Lab notes on a nanobody against a Dikarya peptidylprolyl isomerase

The residue that stands out on this site is an arginine in a glycine-rich loop of the target, a long positive side chain with hydrophobic neighbors on the same loop. The target is a peptidylprolyl isomerase from Dikarya, a large group of fungi; enzymes of this family speed the cis-trans flip of the peptide bond before proline. The binder is a nanobody, a single antibody domain that reaches its target mostly through three loops, CDR1 to CDR3. The structures and the outcomes in these notes are all computed predictions, not laboratory measurements. Residues are numbered sequentially along each chain shown.

Target sequence: MRFTSLLCGVIGATVVFAKLNPEDLLDVGEVGIEITKQIPIDECKIKASNGDTVVVHYTGKLEESDEVFDSSYEREKPLTFQLGVGQVIRGWDLGLLGMCVGEERTLTIPSGYGYGTRGIPGLIPGDATLVFDVKLINAVNKN

Starting nanobody: EVQLVESGGGLVQAGGSLRLSCVASGINSDDSPYAWYRQPPGNERDWVATILLFRDIMADSVKGRFTVSRDNAKNTLYLQMNSLEPEDTATYYCWDYYREIWGQGTLVTVSS

Modelled complex:
Amino acid sequence: MRFTSLLCGVIGATVVFAKLNPEDLLDVGEVGIEITKQIPIDECKIKASNGDTVVVHYTGKLEESDEVFDSSYEREKPLTFQLGVGQVIRGWDLGLLGMCVGEERTLTIPSGYGYGTRGIPGLIPGDATLVFDVKLINAVNKN
Amino acid sequence: EVQLVESGGGLVQAGGSLRLSCVASGINSDDSPYAWYRQPPGNERDWVATILLFRDIMADSVKGRFTVSRDNAKNTLYLQMNSLEPEDTATYYCWDYYREIWGQGTLVTVSS
Repeated sequence: MRFTSLLCGVIGATVVFAKLNPEDLLDVGEVGIEITKQIPIDECKIKASNGDTVVVHYTGKLEESDEVFDSSYEREKPLTFQLGVGQVIRGWDLGLLGMCVGEERTLTIPSGYGYGTRGIPGLIPGDATLVFDVKLINAVNKN
Repeated sequence: EVQLVESGGGLVQAGGSLRLSCVASGINSDDSPYAWYRQPPGNERDWVATILLFRDIMADSVKGRFTVSRDNAKNTLYLQMNSLEPEDTATYYCWDYYREIWGQGTLVTVSS
């Protein structure tokens, strides 16, 4: 990376720094997104948008222990849901936006964008950071 | 104005059944994971069940006797309690994960 970091420049929106409150920064910008399989722009026919019905395969694990807590592959059935409406954790509603069909991402989701301090007893401990590998199988745009 | 209101509690004899409801009001099109908790007299609030999009998770102490369900058209969650035991006596609460709010609770008393 050259100089500056575009970080400084791009985050010039951050210069506006409506996010001087650290808690706001954690709430808005802490979902880590890594594209692990990119779809070429000329092959990206459908991108996931808010309101879409999406179909995904995924594997979810606890960051700290690397323990897998759920996988649609183990059930041999992808998960279908409406994006952007709270049917899934906030980290998914944010982290899946703009995925091309066929794209794969790894999402690193702090607990505030996941299941919070309570977690899901028996499955996910409180304050857990979650790591999901997600593949977008299909999307049906609502608009 | 968003709130959870539990209902359906009451006095029931051991071996009986009750169905609790949790109505989420002030919510238009949002969904959330929900949980049921219970607080026995003089004790801390214990987890009973969680309702997720992809499955329901039950505490070991109620597995096989209690089930959960959601009716999204009515913004209502249910806890079906069968084969009730005196140890199930508690105030039952629902919990909205995204909004981090509790309901007011509904009392279940199981007599022998």

That arginine is target R118. In the starting model, two binder tryptophans, W95 in CDR3 and W102 in the framework, lay against it. Binder Y97 rested on target Y115 and hydrogen-bonded to the backbone of G119, while Y98 sat against G86, V88 and I89. From CDR2, T50 touched I120, L53 touched L79, F54 touched D70 and I57 touched L123. W47 in the framework met P121, and D31 in CDR1 hydrogen-bonded to Q87. Each step was compared with the current lead, at first the starting design.

The first step was the swap L52→F in CDR2. L52 made only light contact with target I120. The variant ranked worse, and the starting design remained the current lead. The model could not place the altered complex reliably, so no new contacts can be read from it. The larger aromatic ring may have been too bulky for this spot in the starting design.

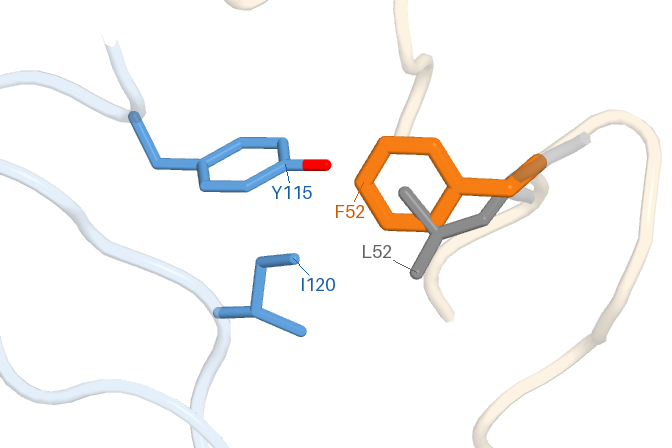
Close-up of L52→F laid onto the earlier design's pose, with the old side chain in gray, the new one in orange and target residues Y115 and I120 in blue. The close-ups each come from a single predicted structure, whose polar contacts are dashed; only those that persist from model to model count as bonds in the text.

Next came Y97→F in CDR3, which keeps the aromatic ring but removes the hydroxyl. Y97 had rested on target Y115 and hydrogen-bonded to the backbone of G119. The predicted effect was nearly neutral, so the lead did not change. F97 could no longer make that hydrogen bond and lay against I120 instead. The new hydrophobic contact probably offset what was lost.

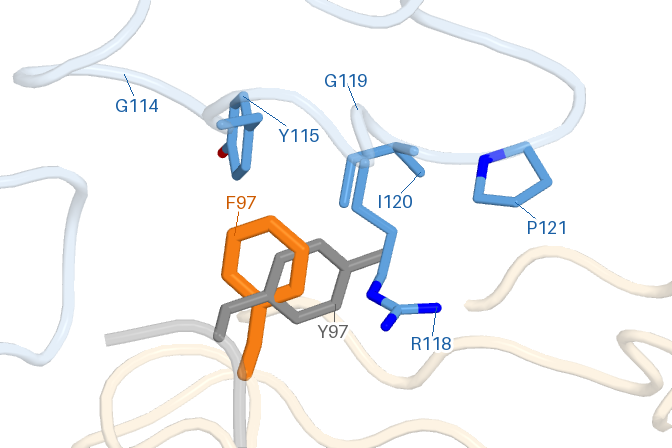
Close-up of Y97→F with target residues G114, Y115, R118, G119, I120 and P121.

The third step returned to CDR2 with L52→T, a smaller and more polar side chain in place of the leucine that lightly touched I120. It ranked level with the current lead, which stayed in place. T52 held no lasting contact with the target. Since L52 had contributed only a light touch, there was probably little to lose.

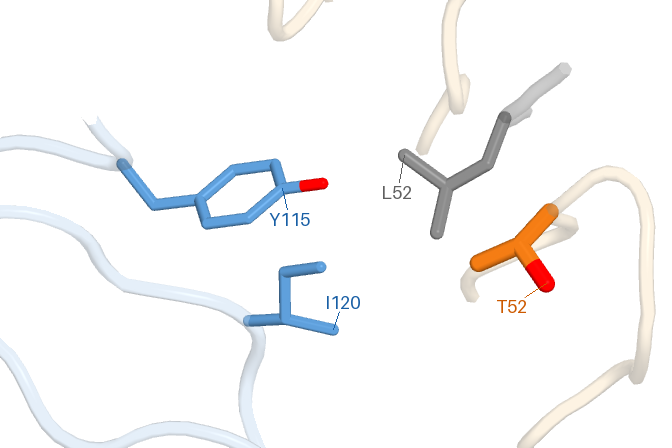
Close-up of L52→T with target residues Y115 and I120.

R55→F came next, also in CDR2. R55 grazed target L123, and the swap traded its positive charge for an aromatic ring. The variant was predicted to destabilize the complex, and the starting design was kept. Its pose was too uncertain to show what F55 would touch. Losing the charge may have mattered, but the contacts do not settle it.

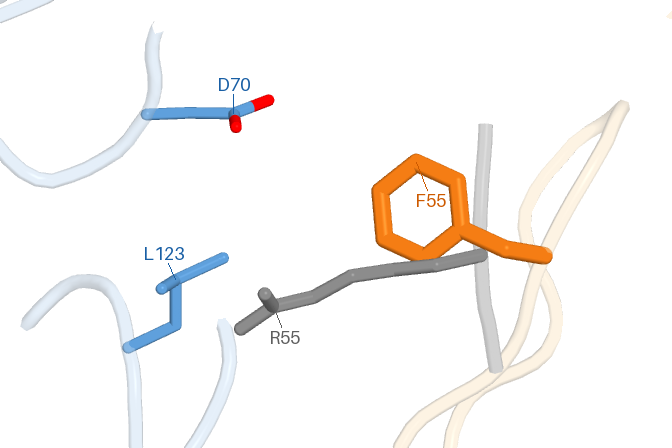
Close-up of R55→F laid onto the earlier design's pose, with target residues D70 and L123.

The fifth step was E100→R in CDR3, a reversal of charge. E100 had no lasting contact with the target. This swap brought a predicted gain and became the current lead. The side chain of R100 hydrogen-bonded to the backbone of target G112 and G114, although it also came near R90, which carries the same charge. The new hydrogen bonds likely outweighed that repulsion.

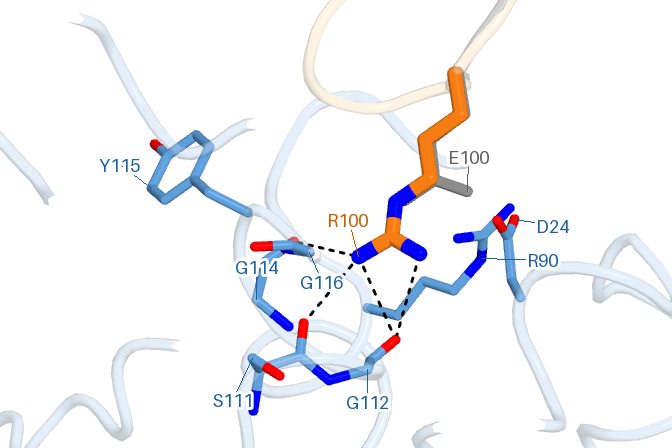
Close-up of E100→R, the old binder laid onto the new pose, with target residues D24, R90, S111, G112, G114, Y115 and G116.

With R100 carried forward, I57→L was tried in CDR2. I57 sat against target L123. The variant ranked higher, and L57 joined R100 in the current lead. L57 made light contact with I120, P121 and L123. Spreading over three hydrophobic neighbors may have helped, though each contact was slight and the explanation is only partial.

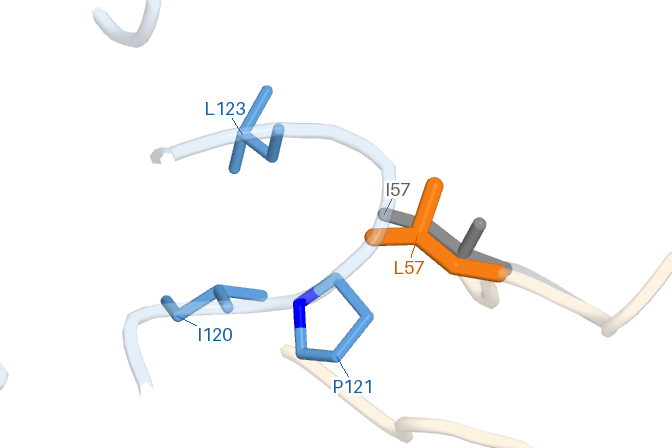
Close-up of I57→L with target residues I120, P121 and L123.

In CDR1, S29→E replaced a small polar side chain with a longer, negatively charged one. S29 had touched target Q87 lightly. The result was a predicted loss, and the lead with R100 and L57 stood. E29 kept no lasting contact with the target, so in this pose its charge seems to have gone without a partner.

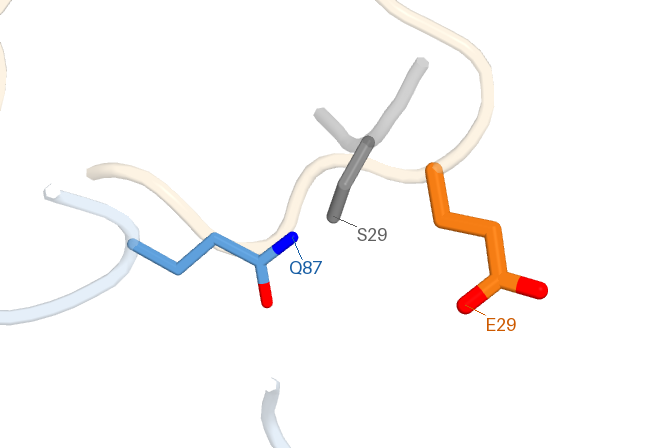
Close-up of S29→E with target residue Q87.

Two neighboring swaps were then made together, F54→R/R55→F, which moved the arginine one position back along CDR2. F54 had lain against target D70 and R75, and R55 had grazed L123. The pair ranked far worse, and the lead was unchanged. Neither new side chain could be placed with confidence. R54 would bring positive charge toward R75, a possible source of repulsion, but the two swaps cannot be separated here.

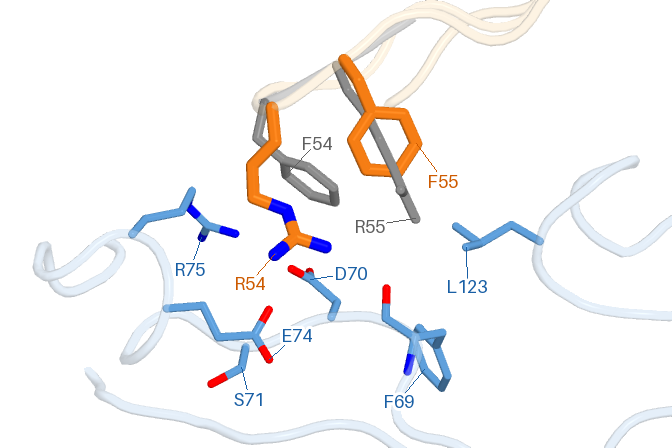
Close-up of F54→R/R55→F laid onto the earlier design's pose, with target residues F69, D70, S71, E74, R75 and L123.

Another pair followed, L57→I/W95→Y. L57 had light contacts with target I120, P121 and L123, while W95 in CDR3 lay against R118. The predicted loss was large, and the current lead kept both original residues. On paper the contacts looked sound: I57 met L123, Y95 still met R118, and T50 now touched I120. They do not explain the drop. Because L57→I simply undid an earlier plain gain, the smaller aromatic ring at 95 probably added to the loss, but W95→Y was never tested alone.

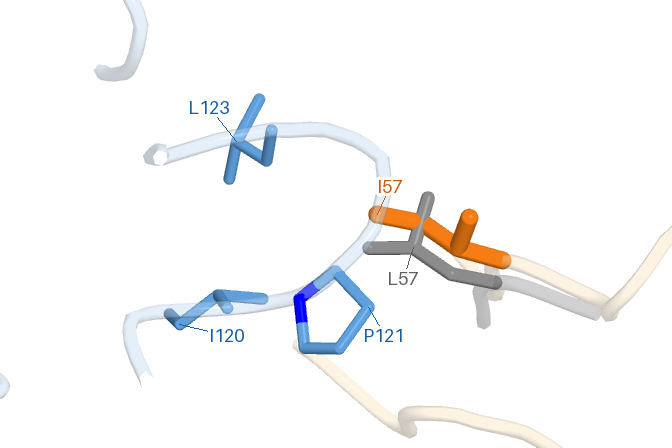
Close-up of L57→I, from the step that also carried W95→Y, with target residues I120, P121 and L123.

The tenth step was L52→I, a change of shape with little change in chemistry. In the current lead, L52 brushed target I120 and L123. The variant ranked lower and was set aside. I52 still grazed L123 but no longer reached I120, and that missing hydrophobic contact is a modest but plausible reason.

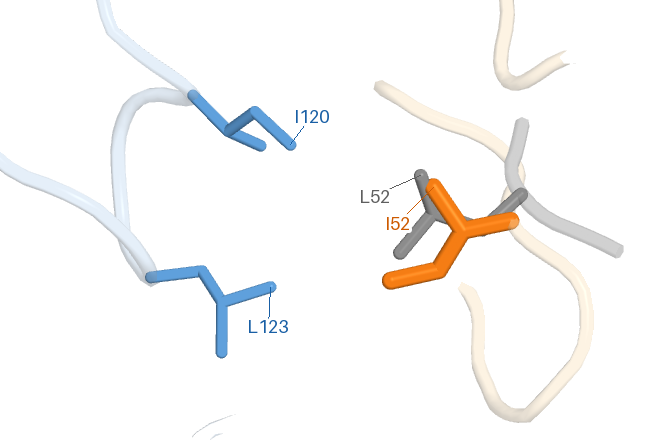
Close-up of L52→I with target residues I120 and L123.

Y98→T then exchanged a large aromatic side chain in CDR3 for a small one. Y98 had lain against target Q87, V88, I89 and Y115. Even so, the variant ranked about even with the lead, which was retained. T98 touched only V88, while binder D31 gained contact with target L79 and binder Y97 with target P121. Those shifts elsewhere may have made up for the smaller side chain.

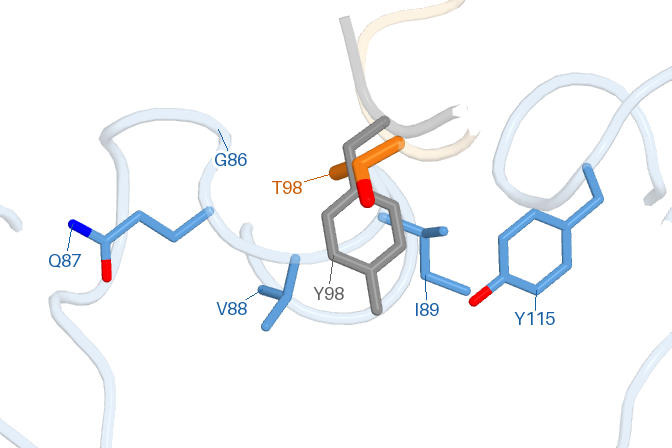
Close-up of Y98→T with target residues G86, Q87, V88, I89 and Y115.

At position 54, the swap F54→Q replaced an aromatic ring with a neutral polar chain. F54 rested on target D70 and R75. The variant was predicted to destabilize the complex strongly, and F54 stayed in the lead. Q54 still lay against R75 but lost D70. An amide offers neither the ring's broad surface nor a charge to pair with R75.

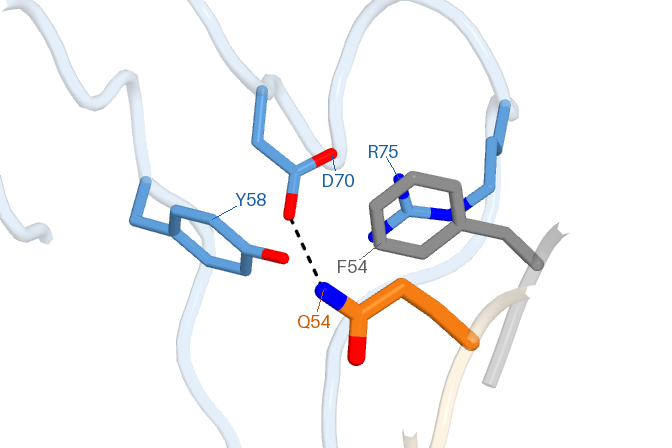
Close-up of F54→Q with target residues Y58, D70 and R75.

F54→E put a negative charge at the same position, again replacing the ring that touched target D70 and R75. It ranked worse than the lead, which held. E54 formed a salt bridge with R75 and lay against it, but no longer touched D70. The attraction to R75 was apparently not enough to replace the ring, and the nearby negative charge of D70 may have worked against it.

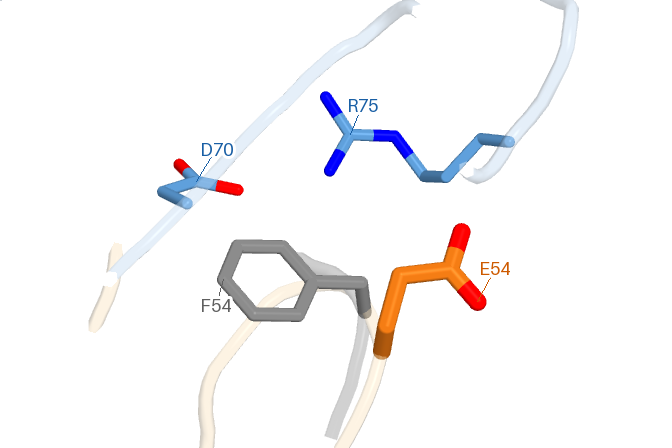
Close-up of F54→E with target residues D70 and R75.

The next step joined two swaps, L53→H in CDR2 and Y98→I in CDR3. L53 had touched target L79 lightly, and Y98 had lain against Q87, V88, I89 and Y115. Together they were predicted to stabilize the complex, so both entered the current lead beside R100 and L57. H53 hydrogen-bonded to target Y58 and R75, and I98 settled against V88 and I89. Polar contacts on one side and a hydrophobic match on the other could both have helped, but neither swap was isolated.

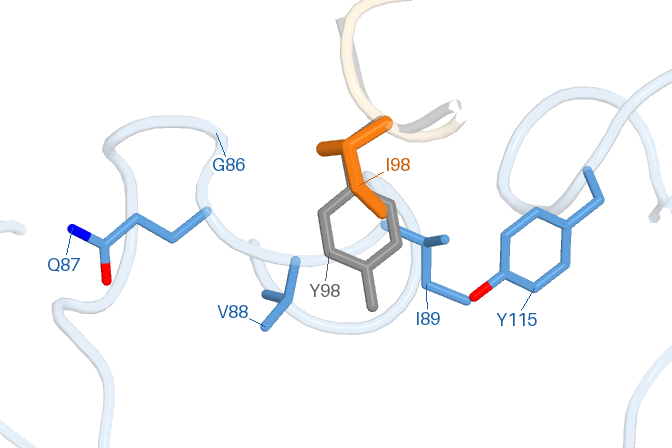
Close-up of Y98→I, from the step that also carried L53→H, with target residues G86, Q87, V88, I89 and Y115.

F54→E was then repeated in this new lead, where F54 again lay against target D70 and R75. This time there was no clear predicted change, and the lead kept F54. E54 touched R75 without the salt bridge seen before. The contacts do not show why the same swap now cost less.

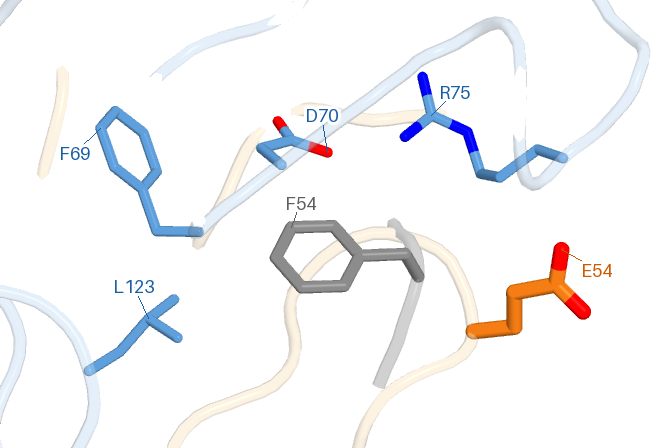
Close-up of F54→E in the later lead, with target residues F69, D70, R75 and L123.

L52→F was also repeated in the new lead, where L52 brushed target I120 and L123. The variant ranked on a par with the lead, which was not replaced. F52 now had a clear place against D70, I120 and L123, but H53 lost its hydrogen bond to R75 and F54 its contact with D70. The added aromatic surface was probably offset by those losses.

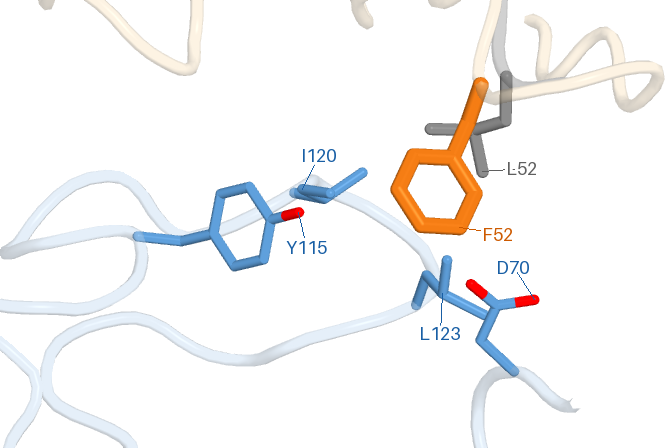
Close-up of L52→F in the later lead, with target residues D70, Y115, I120 and L123.

S29→E returned as well. In the current lead, S29 lay against target Q87. The swap left the predicted ranking essentially where it was, and S29 was kept. E29 also lay against Q87 this time, though H53 lost its hydrogen bond to R75. Keeping the contact with Q87 may be why the charge was better tolerated here.

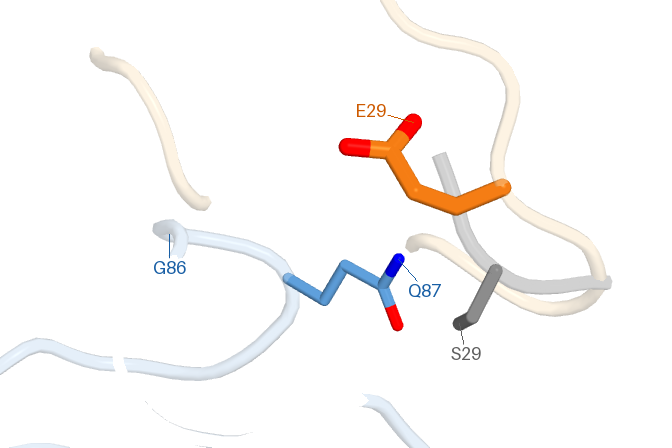
Close-up of S29→E in the later lead, with target residues G86 and Q87.

Position 52 came up once more with L52→D, which put a negative charge where L52 had brushed target I120 and L123. The variant ranked worse, and the lead stood. D52 held no lasting contact, while binder R55 gained a hydrogen bond to the backbone of target F69. A charged side chain beside two hydrophobic residues is a likely cause; neutral T52 had cost nothing clear in the starting design.

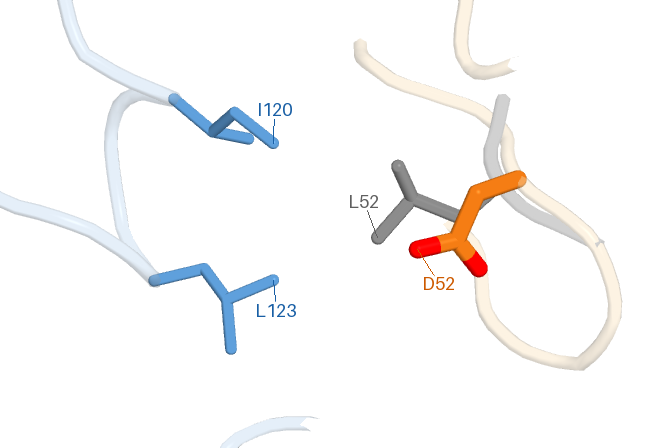
Close-up of L52→D with target residues I120 and L123.

The best design overall therefore carried E100→R, I57→L, L53→H and Y98→I, and was predicted to bind far better than the starting nanobody. In its final model, R100 also hydrogen-bonded to the backbone of target S111.

Final nanobody: EVQLVESGGGLVQAGGSLRLSCVASGINSDDSPYAWYRQPPGNERDWVATILHFRDLMADSVKGRFTVSRDNAKNTLYLQMNSLEPEDTATYYCWDYIRRIWGQGTLVTVSS

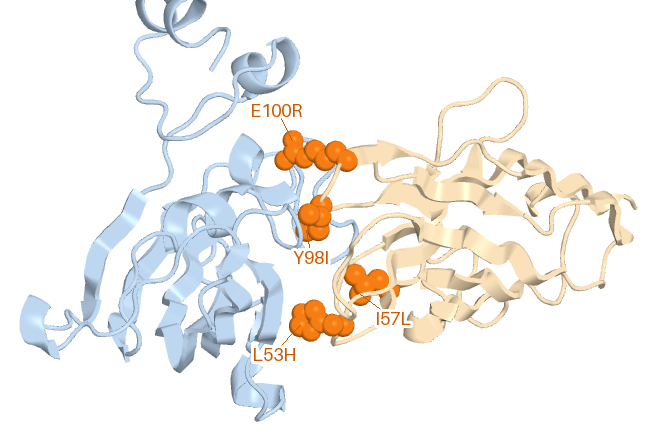
The whole final complex, with the target in pale blue, the binder in pale orange and the side chains that differ from the start as orange spheres.

For this target, the predictions favor a binder that pairs broad aromatic contacts with a few well-placed polar ones. Position 54 is best kept as phenylalanine against D70 and R75: glutamine was costly, glutamate ranged from a loss to neutral, and arginine failed in a pair. Tryptophan at 95 suits R118, although the evidence against tyrosine comes from a double swap. Position 97 kept an aromatic ring near Y115 and I120 throughout, and its hydroxyl appears dispensable.

Arginine at 100 is the clearest polar gain, reaching the backbone around S111 to G114. Histidine at 53, facing Y58 and R75, and isoleucine at 98, facing V88 and I89, are favored as a pair; threonine at 98 was also tolerated. Leucine at 57 suits the hydrophobic patch of I120, P121 and L123. Position 52 can hold leucine, while threonine was neutral at the start, phenylalanine depended on the surrounding design, and isoleucine and aspartate ranked lower.

The predictions advise against a negative charge beside I120 and L123, a neutral polar side chain in place of F54, and phenylalanine at 55. Glutamate at 29 offered no gain in either setting. The repeated swaps add a broader lesson: a side chain's predicted value can change once its neighbors do, so a swap is worth testing again after the lead has moved.